Reshaping a nanobody against an Imm1 family immunity protein

The binder covers a surface of strands and flanking loops on an Imm1 family immunity protein from Umezawaea. The strands expose aromatic and aliphatic side chains among polar ones, and the loops carry several positive charges.

Target sequence, possibly one domain of the protein: MVALNAWYGDELISLHGADDLNVLLDRMTREHAGAQAPPLLQISRRERGSWAILHIGLNHDRGVVGHTDKSGAVLSTDGTAPTGPQLTYDHRGEPHPMPSNAEVPAANVRQAAHDFLQANGARPTCVRWQVTVSPAD

Starting nanobody: EVQLVESGGGLVQTGDSLRLSCAASGSGVNIHNAAWFRQAPGKQRELVARVIGSGSANYADFAKVRFTISRDTAKQTVYLQMSSLRPEDTAVYYCAVVHRLRDYWGQGTQVTVSS

Computed backbone of the complex, before any changes:
Amino acid sequence: MVALNAWYGDELISLHGADDLNVLLDRMTREHAGAQAPPLLQISRRERGSWAILHIGLNHDRGVVGHTDKSGAVLSTDGTAPTGPQLTYDHRGEPHPMPSNAEVPAANVRQAAHDFLQANGARPTCVRWQVTVSPAD
Amino acid sequence: EVQLVESGGGLVQTGDSLRLSCAASGSGVNIHNAAWFRQAPGKQRELVARVIGSGSANYADFAKVRFTISRDTAKQTVYLQMSSLRPEDTAVYYCAVVHRLRDYWGQGTQVTVSS
């Protein structure tokens, strides 16, 4: 039974459970170790009309997570002010800037992906969230 | 800024068909992640249909036989084709898009189905 759909770039990958999710996250980490703009993985529930979408980026020992549902969109934060240079992740071949405080430990990003799977797309609680204003739009 | 404008709503009779349109505009906008929601008076907003990326469309149970979501990327427009309309389909219909990790919503279009 497919639990999640994941988009790794333009590649659609069906995830049947936690093991498949770990294999994909490990693959993503391995293939993009040291990349200037690591990719953003897009994840959604495969079945039912859930609107919840999770975005995951992994950059060595840190990463980012975005969660969007009918109540709005939020991005991970380490809780500090975003005073450093913007981070860049690759969203479907395009650079996507993020505030410097968006990266959190990779372990928390991976846990958020698993929480999303287990809680039917609910917003994970293992990560601190912020609402961000896009400077480009 | 991204803007979504719904159109195509109106007053129709039970059994009629209606096509809703949602035109997306703004620099760099895309409609890769799109959905239709509806809200009837006194009820909470509910998902009608969605399409995320290259995935297949998904529908709420009440919609999966009678409604079809589609996209025209050349026109940056999301559609909801509704058929066999019933009075319980009466609602304001909203389109939504997730673009660059943000959600955008239209102002809605009223659909009223009379018996």
């Amino acid at each position: 039974m497919v639990a999640l759909n994941a988009w790794y770039g333009d590649e659609l990958i069906s995830l049947h459970g936690a093991d498949d999710l770990n294999v994909l996250l490990d693959r993503m980490t391995r293939e993009h170790a040291g990349a200037q703009a690591p990719p953003l993985l897009q994840i959604s529930r495969r079945e039912r009309g859930s609107w919840a979408i999770l975005h995951i980026g992994l950059n060595h020992d840190r990463g980012v997570v975005g969660h969007t549902d009918k109540s709005g969109a939020v991005l991970s934060t380490d809780g500090t002010a975003p005073t450093g240079p913007q981070l860049t992740y690759d969203h479907r071949g395009e650079p996507h800037p993020m505030p410097s405080n968006a990266e959190v430990p990779a372990a928390n990003v991976r846990q958020a992906a698993h929480d999303f799977l287990q809680a039917n797309g609910a917003r994970p609680t293992c990560v601190r969230w912020q609402v961000t204003v896009s400077p480009a739009d | 800024e991204v803007q979504l404008v719904e159109s195509g709503g109106g007053l129709v009779q039970t059994g009629d068909s209606l096509r809703l349109s949602c035109a997306a505009s703004g620099s760099g906008v895309n409609i890769h992640n799109a959905a239709w929601f509806r809200q009837a008076p006194g009820k909470q907003r509910e998902l009608v249909a969605r399409v995320i990326g290259s995935g297949s469309a998904n529908y709420a149970d009440f919609a999966k036989v009678r409604f079809t979501i589609s996209r025209d990327t050349a026109k940056q427009t999301v559609y909801l084709q509704m058929s066999s309309l019933r009075p319980e389909d009466t609602a304001v219909y909203y389109c939504a898009v997730v673009h660059r990790l943000r959600d955008y919503w239209g102002q809605g279009t009223q659909v009223t189905v009379s018996s």

All structures and binding outcomes here are computed predictions, not measurements. Numbering is sequential along each chain rather than by an antibody scheme. Residues belong to the binder unless marked as the target's, and CDR1, CDR2 and CDR3 are its variable loops.

1. True or false: p.Ala34Phe + p.Ala96Tyr weakens the starting binder? These alanines, in CDR1 and CDR3, only graze target Trp51. Prediction: True, it becomes far weaker, and the swaps are dropped. No reliable binding pose emerges, perhaps because there is too little room for the rings.

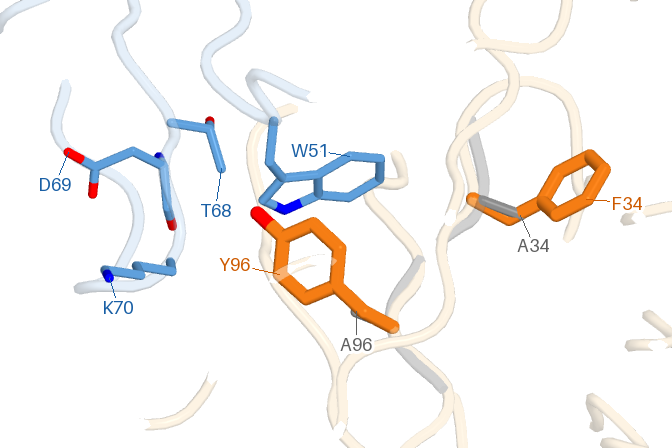
Swaps p.Ala34Phe + p.Ala96Tyr overlaid on the earlier pose near target Trp51 and Lys70, with old side chains gray, new ones orange and target residues blue. Here and below, any dashes link polar atoms that lie close in one sampled model; the text goes by what most predictions agree on, which may be fewer bonds.

2. Is this binder improved by p.His32Tyr + p.Leu101Val? His32 in CDR1 rests against and hydrogen-bonds to target Arg92, while Leu101 in CDR3 contacts target Leu40, His55 and His96. Prediction: It appears so, and both swaps carry forward. Tyr32 keeps the packing without the bond, and Val101 meets target His55 and Gly66. Elsewhere, Arg50 bonds to the backbone of target Arg48 and Ile52 reaches target Trp51, so the benefit may lie in how the whole interface settles.

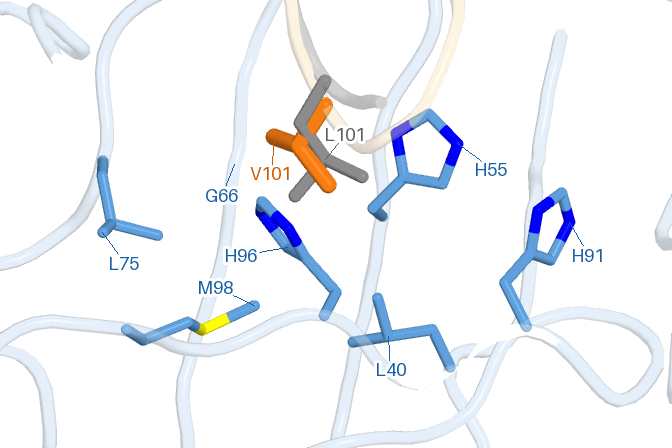
Swap p.Leu101Val among target Leu40, His55, Gly66 and His96.

3. Relative to the best design so far, would p.Ser54Met + p.Asn58Arg raise or lower binding? In CDR2, Ser54 hydrogen-bonds to target Trp7, and Asn58 to the backbone of target Gly49. Prediction: Lower it sharply, most likely, so neither is kept. The binder cannot be placed with confidence. Methionine lacks serine's hydroxyl, which may contribute.

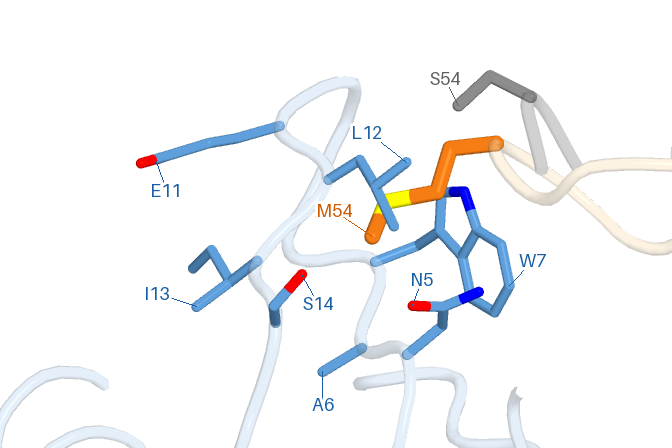
Swap p.Ser54Met overlaid on the earlier pose near target Trp7 and Leu12.

4. Suppose someone swaps in p.Gly53Leu + p.Asn58Arg, where CDR2's Gly53 brushes target Trp7 and Gln42, and Asn58 bonds to target Gly49. Would that be an upgrade? Prediction: No, a large downgrade, and it is discarded. Without a dependable pose, the cause is uncertain: leucine may distort the loop, but Arg58, shared with the previous design, is also suspect.

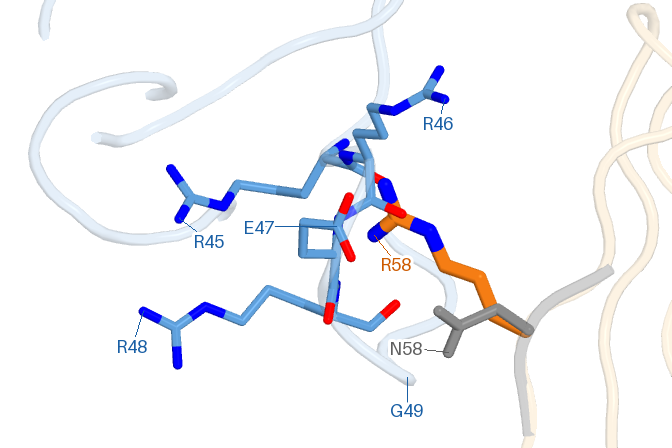
Swap p.Asn58Arg overlaid on the earlier pose beside target Arg45 through Gly49.

5. Does p.Arg102Gln + p.Asp103Leu damage binding? In CDR3, Arg102 skims target Ala73 and Thr132, and Asp103 lies against target Gly72. Prediction: It doesn't; binding improves, and both swaps stay. Gln102 meets target Thr132 and hydrogen-bonds to the backbone of target Val133, while Leu103 covers target Thr68, Lys70 and Gly72. The binder's Arg45 backbone gains a bond to target Lys70, though Arg50 loses its bond to target Arg48. Leucine plausibly suits the nonpolar parts of threonine and lysine, and glutamine's amide an exposed backbone.

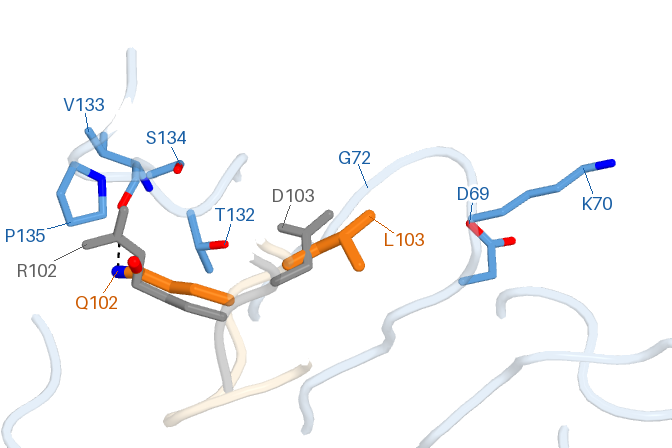
Swaps p.Arg102Gln + p.Asp103Leu near target Lys70, Gly72, Thr132 and Val133.

6. What does p.Gly53Arg + p.Ser54Phe + p.Val101Thr do to the strength of the complex? Gly53 grazes target Trp7 and Gln42, and Ser54 bonds to that tryptophan. Val101 contacts target His55, Gly66 and His96, its backbone bonding to target Thr132. Prediction: Weakens it greatly, so the swaps are dropped. No convincing pose remains. Added bulk in CDR2 or a polar group at 101 could be responsible.

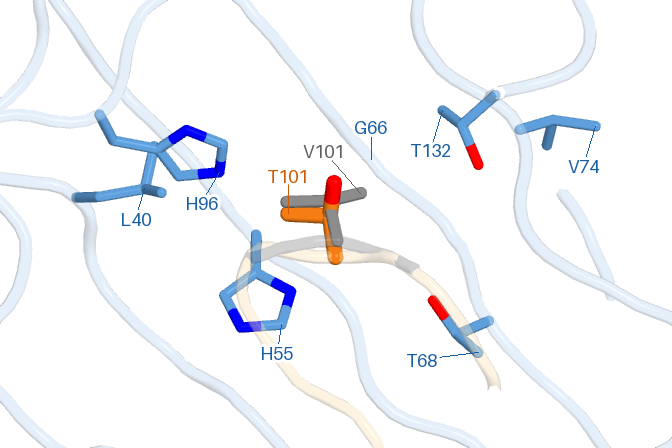
Swap p.Val101Thr overlaid on the earlier pose near target His55, Gly66 and His96.

7. True or false: p.Tyr32Ser + p.Gly53Leu + p.Gln102Arg makes a weaker binder? Tyr32 leans on target Arg92, Gly53 brushes target Trp7 and Gln42, and Gln102 engages target Thr132 and Val133. Prediction: True, far weaker, and nothing is kept. The binding geometry is uncertain, but removing a packing ring, replacing a bonding amide and enlarging glycine could each hurt.

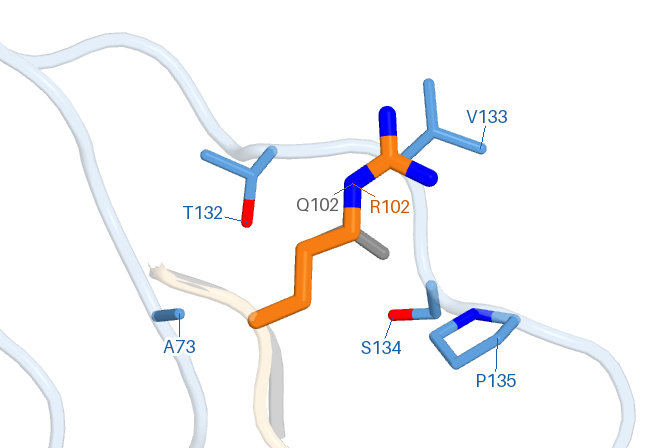
Swap p.Gln102Arg near target Ala73, Thr132 and Val133.

8. Is the binder improved by p.Gly53Trp + p.Gly55Trp? Both CDR2 glycines lightly touch target Trp7, with Gly53 also near target Gln42 and Gly55 near target Leu12. Prediction: It appears not; binding worsens greatly, and the glycines stay. Trp53 presses against target Trp7, Gln42 and Arg92, but Trp55 finds no lasting partner and Ser54 loses its hydrogen bond. The rings may push the loop out of position despite the added packing.

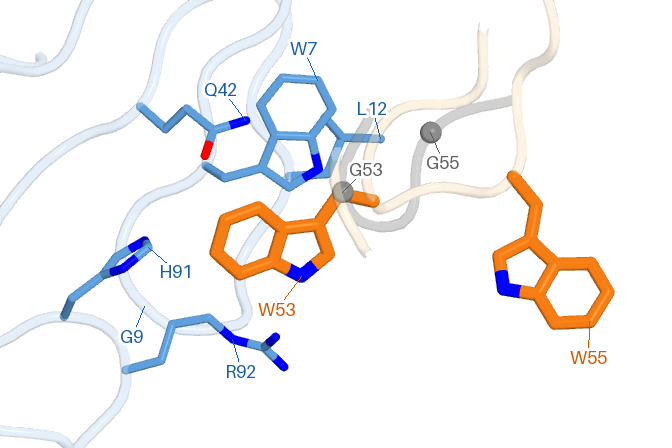
Swaps p.Gly53Trp + p.Gly55Trp near target Trp7, Leu12, Gln42 and Arg92.

9. Would p.Ser56Gly + p.Asn58Lys raise or lower binding? In the best design so far, neither CDR2 residue holds a steady contact. Prediction: Neither; binding likely stays about level, and the swaps are not adopted. Lys58 hydrogen-bonds to the backbone of target Arg46, while Gly56 remains unengaged. Such a bond may do little more than replace one to water.

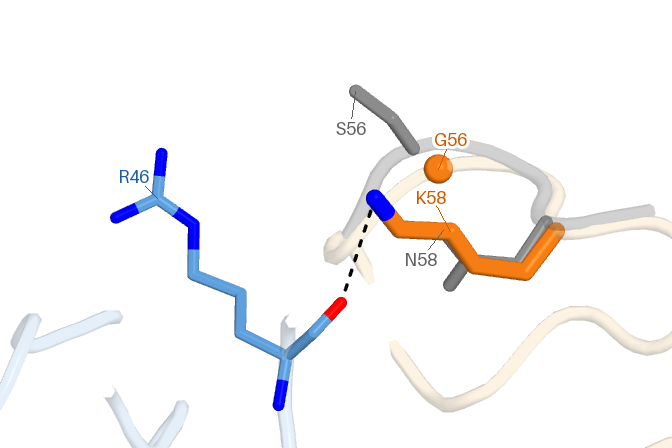
Swaps p.Ser56Gly + p.Asn58Lys with target Arg46.

10. Suppose CDR2 receives p.Gly55Tyr + p.Tyr59Lys, where Gly55 skims target Trp7 and Leu12, and Tyr59 skims target Arg48. Is that an upgrade? Prediction: No, a downgrade, and it is set aside. Tyr55 settles against target Trp7, and Lys59 still only grazes target Arg48. Losing glycine's backbone freedom or bringing positive charges together may outweigh the new contact.

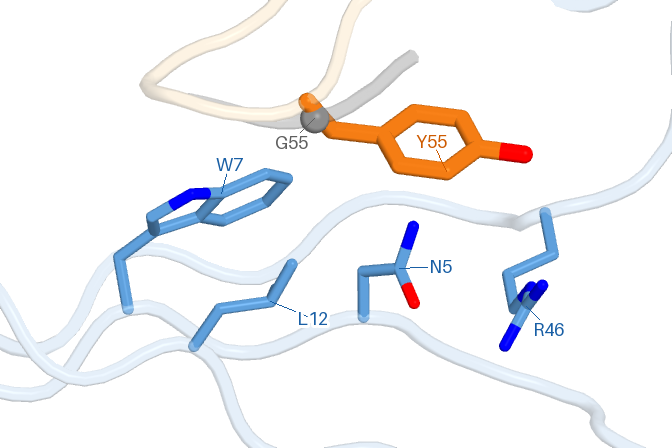
Swap p.Gly55Tyr near target Trp7 and Leu12.

11. Does p.Ser54Tyr + p.Gln102Asn + p.Tyr104Phe damage binding? Ser54 bonds to target Trp7, Gln102 engages target Thr132 and Val133, and Tyr104 in CDR3 rests on target Pro135. Prediction: It does; binding suffers, and none is retained. Tyr54 hydrogen-bonds to target Asp10 and Arg92 instead, the shorter Asn102 bonds only to target Thr132, and Phe104 has no steady contact. The new bonds apparently fail to repay the lost interactions.

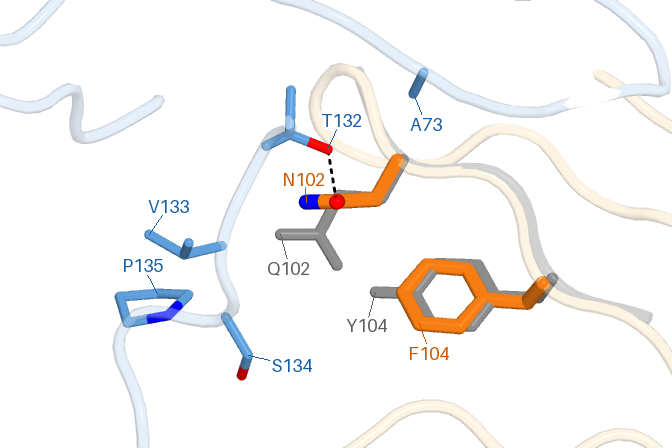
Swaps p.Gln102Asn + p.Tyr104Phe near target Thr132, Val133 and Pro135.

12. What does p.Asn33Gly + p.Ser54Gln do to the complex? Asn33 in CDR1 hydrogen-bonds to target Gln42 and touches target Ile53, while Ser54 bonds to target Trp7. Prediction: Weakens it severely, so both are dropped. No trustworthy pose is found. Glycine has no side chain to offer, and glutamine may be too long to stand in for serine.

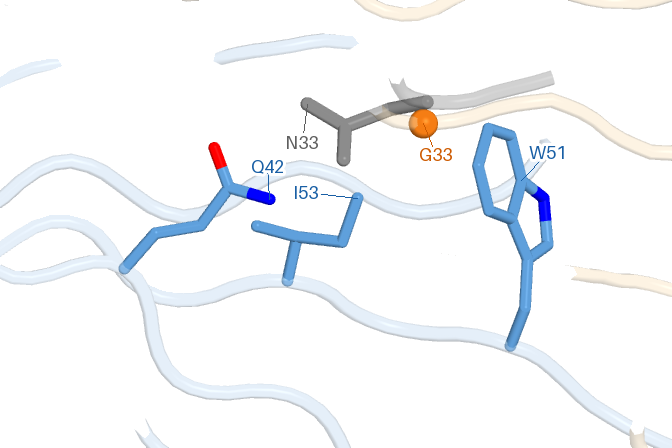
Swap p.Asn33Gly near target Gln42, Trp51 and Ile53.

13. True or false: p.Ile52Leu + p.Val98Ile weakens binding? Ile52 in CDR2 contacts target Trp7, Ser44, Trp51 and Ile53, and Val98 in CDR3 contacts target Trp51, Ile53 and Thr68. Prediction: True, it becomes weaker, and the originals stay. Both new residues lose target Trp51, and Leu52 also loses target Ser44. Ser54 and Gln102 give up their hydrogen bonds, although Tyr32 gains one to the backbone of target Gly9. This patch seems to demand shape as well as hydrophobicity.

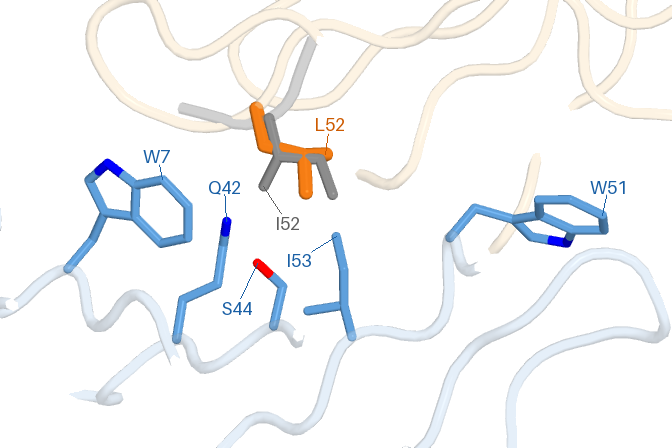
Swap p.Ile52Leu among target Trp7, Ser44, Trp51 and Ile53.

14. Is the binder improved by p.Ala35Trp + p.Arg100Leu + p.Gln102Ser? Ala35 in CDR1 sits on target Trp51, Arg100 in CDR3 holds target His96 by packing and a backbone bond, and Gln102 engages target Thr132 and Val133. Prediction: It appears not; binding is far worse, and the design is discarded. Trp35 meets target Trp51 and Ile53, Leu100 engages target His55, His91 and His96, and Ser102 hardly reaches the target. Framework Arg45 loses its bond to target Lys70, and Leu47 leaves target Gly49 and Ser50, suggesting that the new tryptophan wedges the surfaces apart.

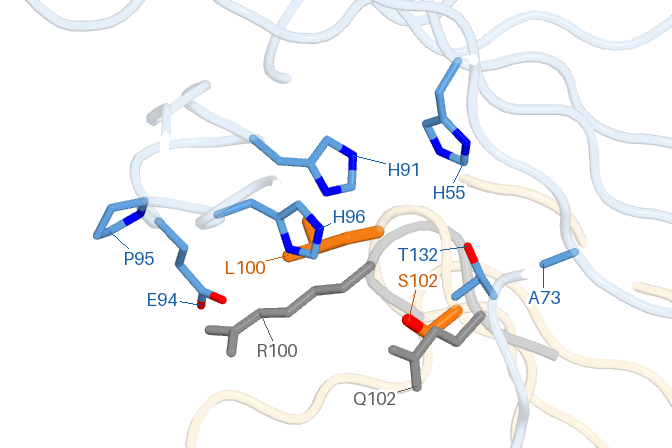
Swaps p.Arg100Leu + p.Gln102Ser near target His55, His91, His96 and Thr132.

15. Relative to the best design so far, would p.Ile31Leu + p.Asn58Lys + p.Val101Leu raise or lower binding? Ile31 in CDR1 and Asn58 lack steady contacts, while Val101 touches target His55, Gly66 and His96 and bonds through its backbone to target Thr132. Prediction: Raise it, most likely, and all carry forward. Leu31 remains unengaged, Lys58 brushes target Arg46 through Gly49, and Arg100 stops packing against target His96. The restored Leu101 reaches target Leu40, His55 and His91 and may fill that patch better, though its effect is not isolated.

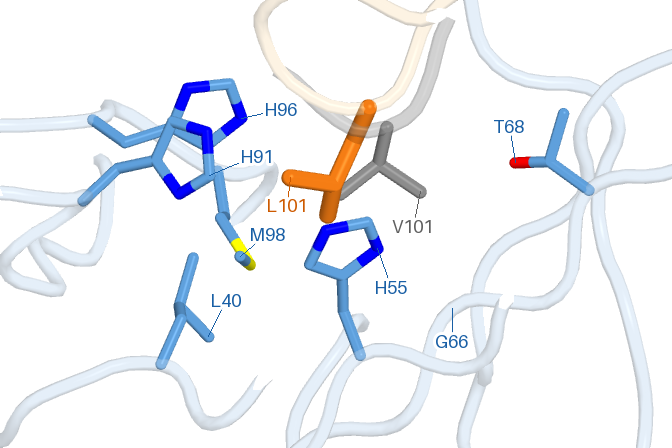
Swap p.Val101Leu among target Leu40, His55 and His91.

16. Suppose someone swaps in p.Arg100Gly + p.Leu101Phe, where Arg100 now forms a salt bridge with target Glu94 and Leu101 contacts target Leu40, His55 and His91. Would that be an upgrade? Prediction: No, a downgrade, and it is not kept. Phe101 spreads over target Leu40, His55, Leu75, His96 and Met98, and the backbones of Gly100 and Phe101 bond to target His96 and Thr132, respectively. The missing salt bridge and a looser loop may cost more than these contacts return.

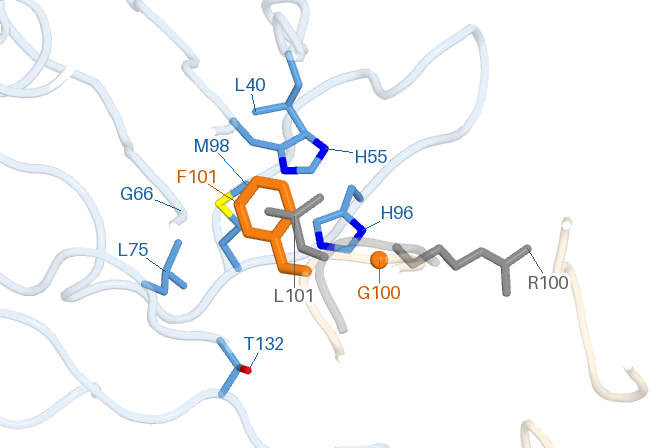
Swaps p.Arg100Gly + p.Leu101Phe near target Leu40, His55, His96 and Met98.

17. Does p.Val51Ala + p.Leu103Phe damage binding? Val51 in CDR2 only grazes target Trp51, and Leu103 lies against target Lys70. Prediction: It does; binding suffers badly, and both are dropped. The binder has no reliable placement. Alanine may undermine support for CDR2, or the rigid ring may fit poorly beside the lysine.

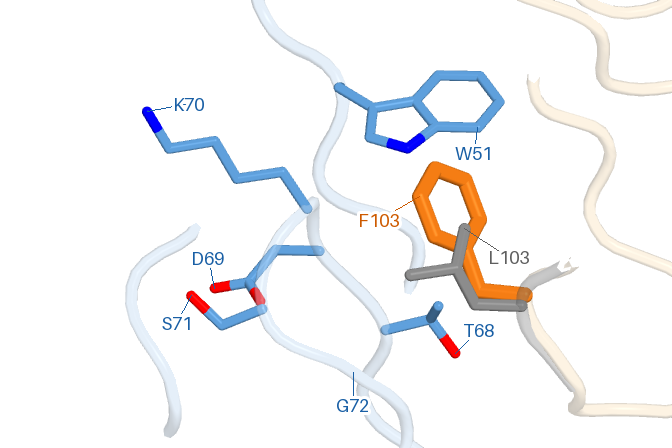
Swap p.Leu103Phe overlaid on the earlier pose near target Thr68, Lys70 and Gly72.

18. What does p.Ser54Phe + p.Gln102Arg + p.Leu103Asp do to the strength of the complex? Ser54 bonds to target Trp7, Gln102 touches and bonds to target Thr132, and Leu103 contacts target Lys70. Prediction: Weakens it greatly, and none is adopted. No credible pose shows why, but the swaps undo design 5's favorable pair and remove serine's hydroxyl.

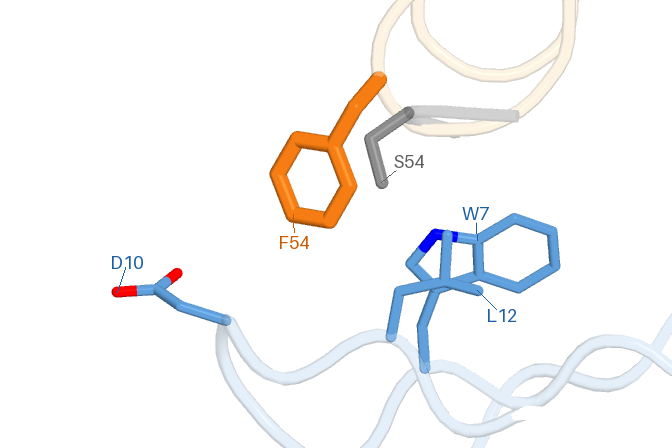
Swap p.Ser54Phe overlaid on the earlier pose near target Trp7, Asp10 and Leu12.

The overall best is design 15, predicted to bind far better than the start, with a confidently modelled interface. Its net change is p.Ile31Leu + p.His32Tyr + p.Asn58Lys + p.Arg102Gln + p.Asp103Leu.

Final sequence: EVQLVESGGGLVQTGDSLRLSCAASGSGVNLYNAAWFRQAPGKQRELVARVIGSGSAKYADFAKVRFTISRDTAKQTVYLQMSSLRPEDTAVYYCAVVHRLQLYWGQGTQVTVSS

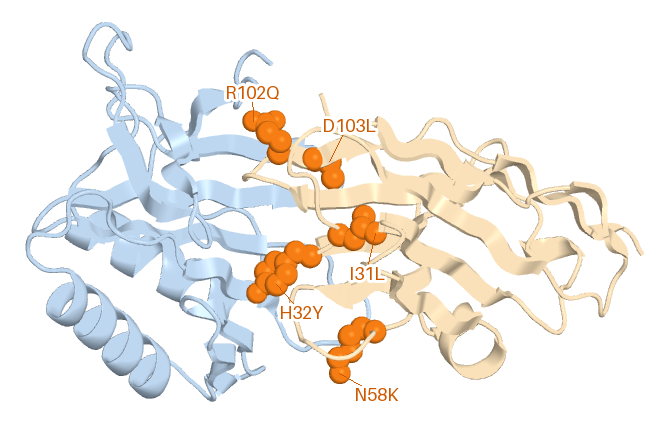
The whole final complex, with the target pale blue, the binder pale orange and side chains that differ from the start as orange spheres.

What does this target want from a binder? The predictions favor a close nonpolar fit around target Trp51, supplied by Ala35, Phe37, Leu47, Ile52 and Val98. Around it, they favor short polar residues, Asn33 for target Gln42 and Ser54 for target Trp7, with Tyr32's ring against target Arg92 and Arg50 bonding to the target's backbone. In CDR3, they favor Arg100 opposite target Glu94, an aliphatic residue at 101 against target His55, Gln102 beside target Thr132, and Leu103 joining framework Trp105 on target Lys70.

The predictions disfavor designs that enlarge Gly53, Ser54 or Gly55, put rings in place of Ala34, Ala35 or Ala96, or reshape Ile52 and Val98. Because the swaps come in groups, these single-position preferences remain inferences. Overall, preserving the existing fit is predicted to serve better than adding bulk for extra contact.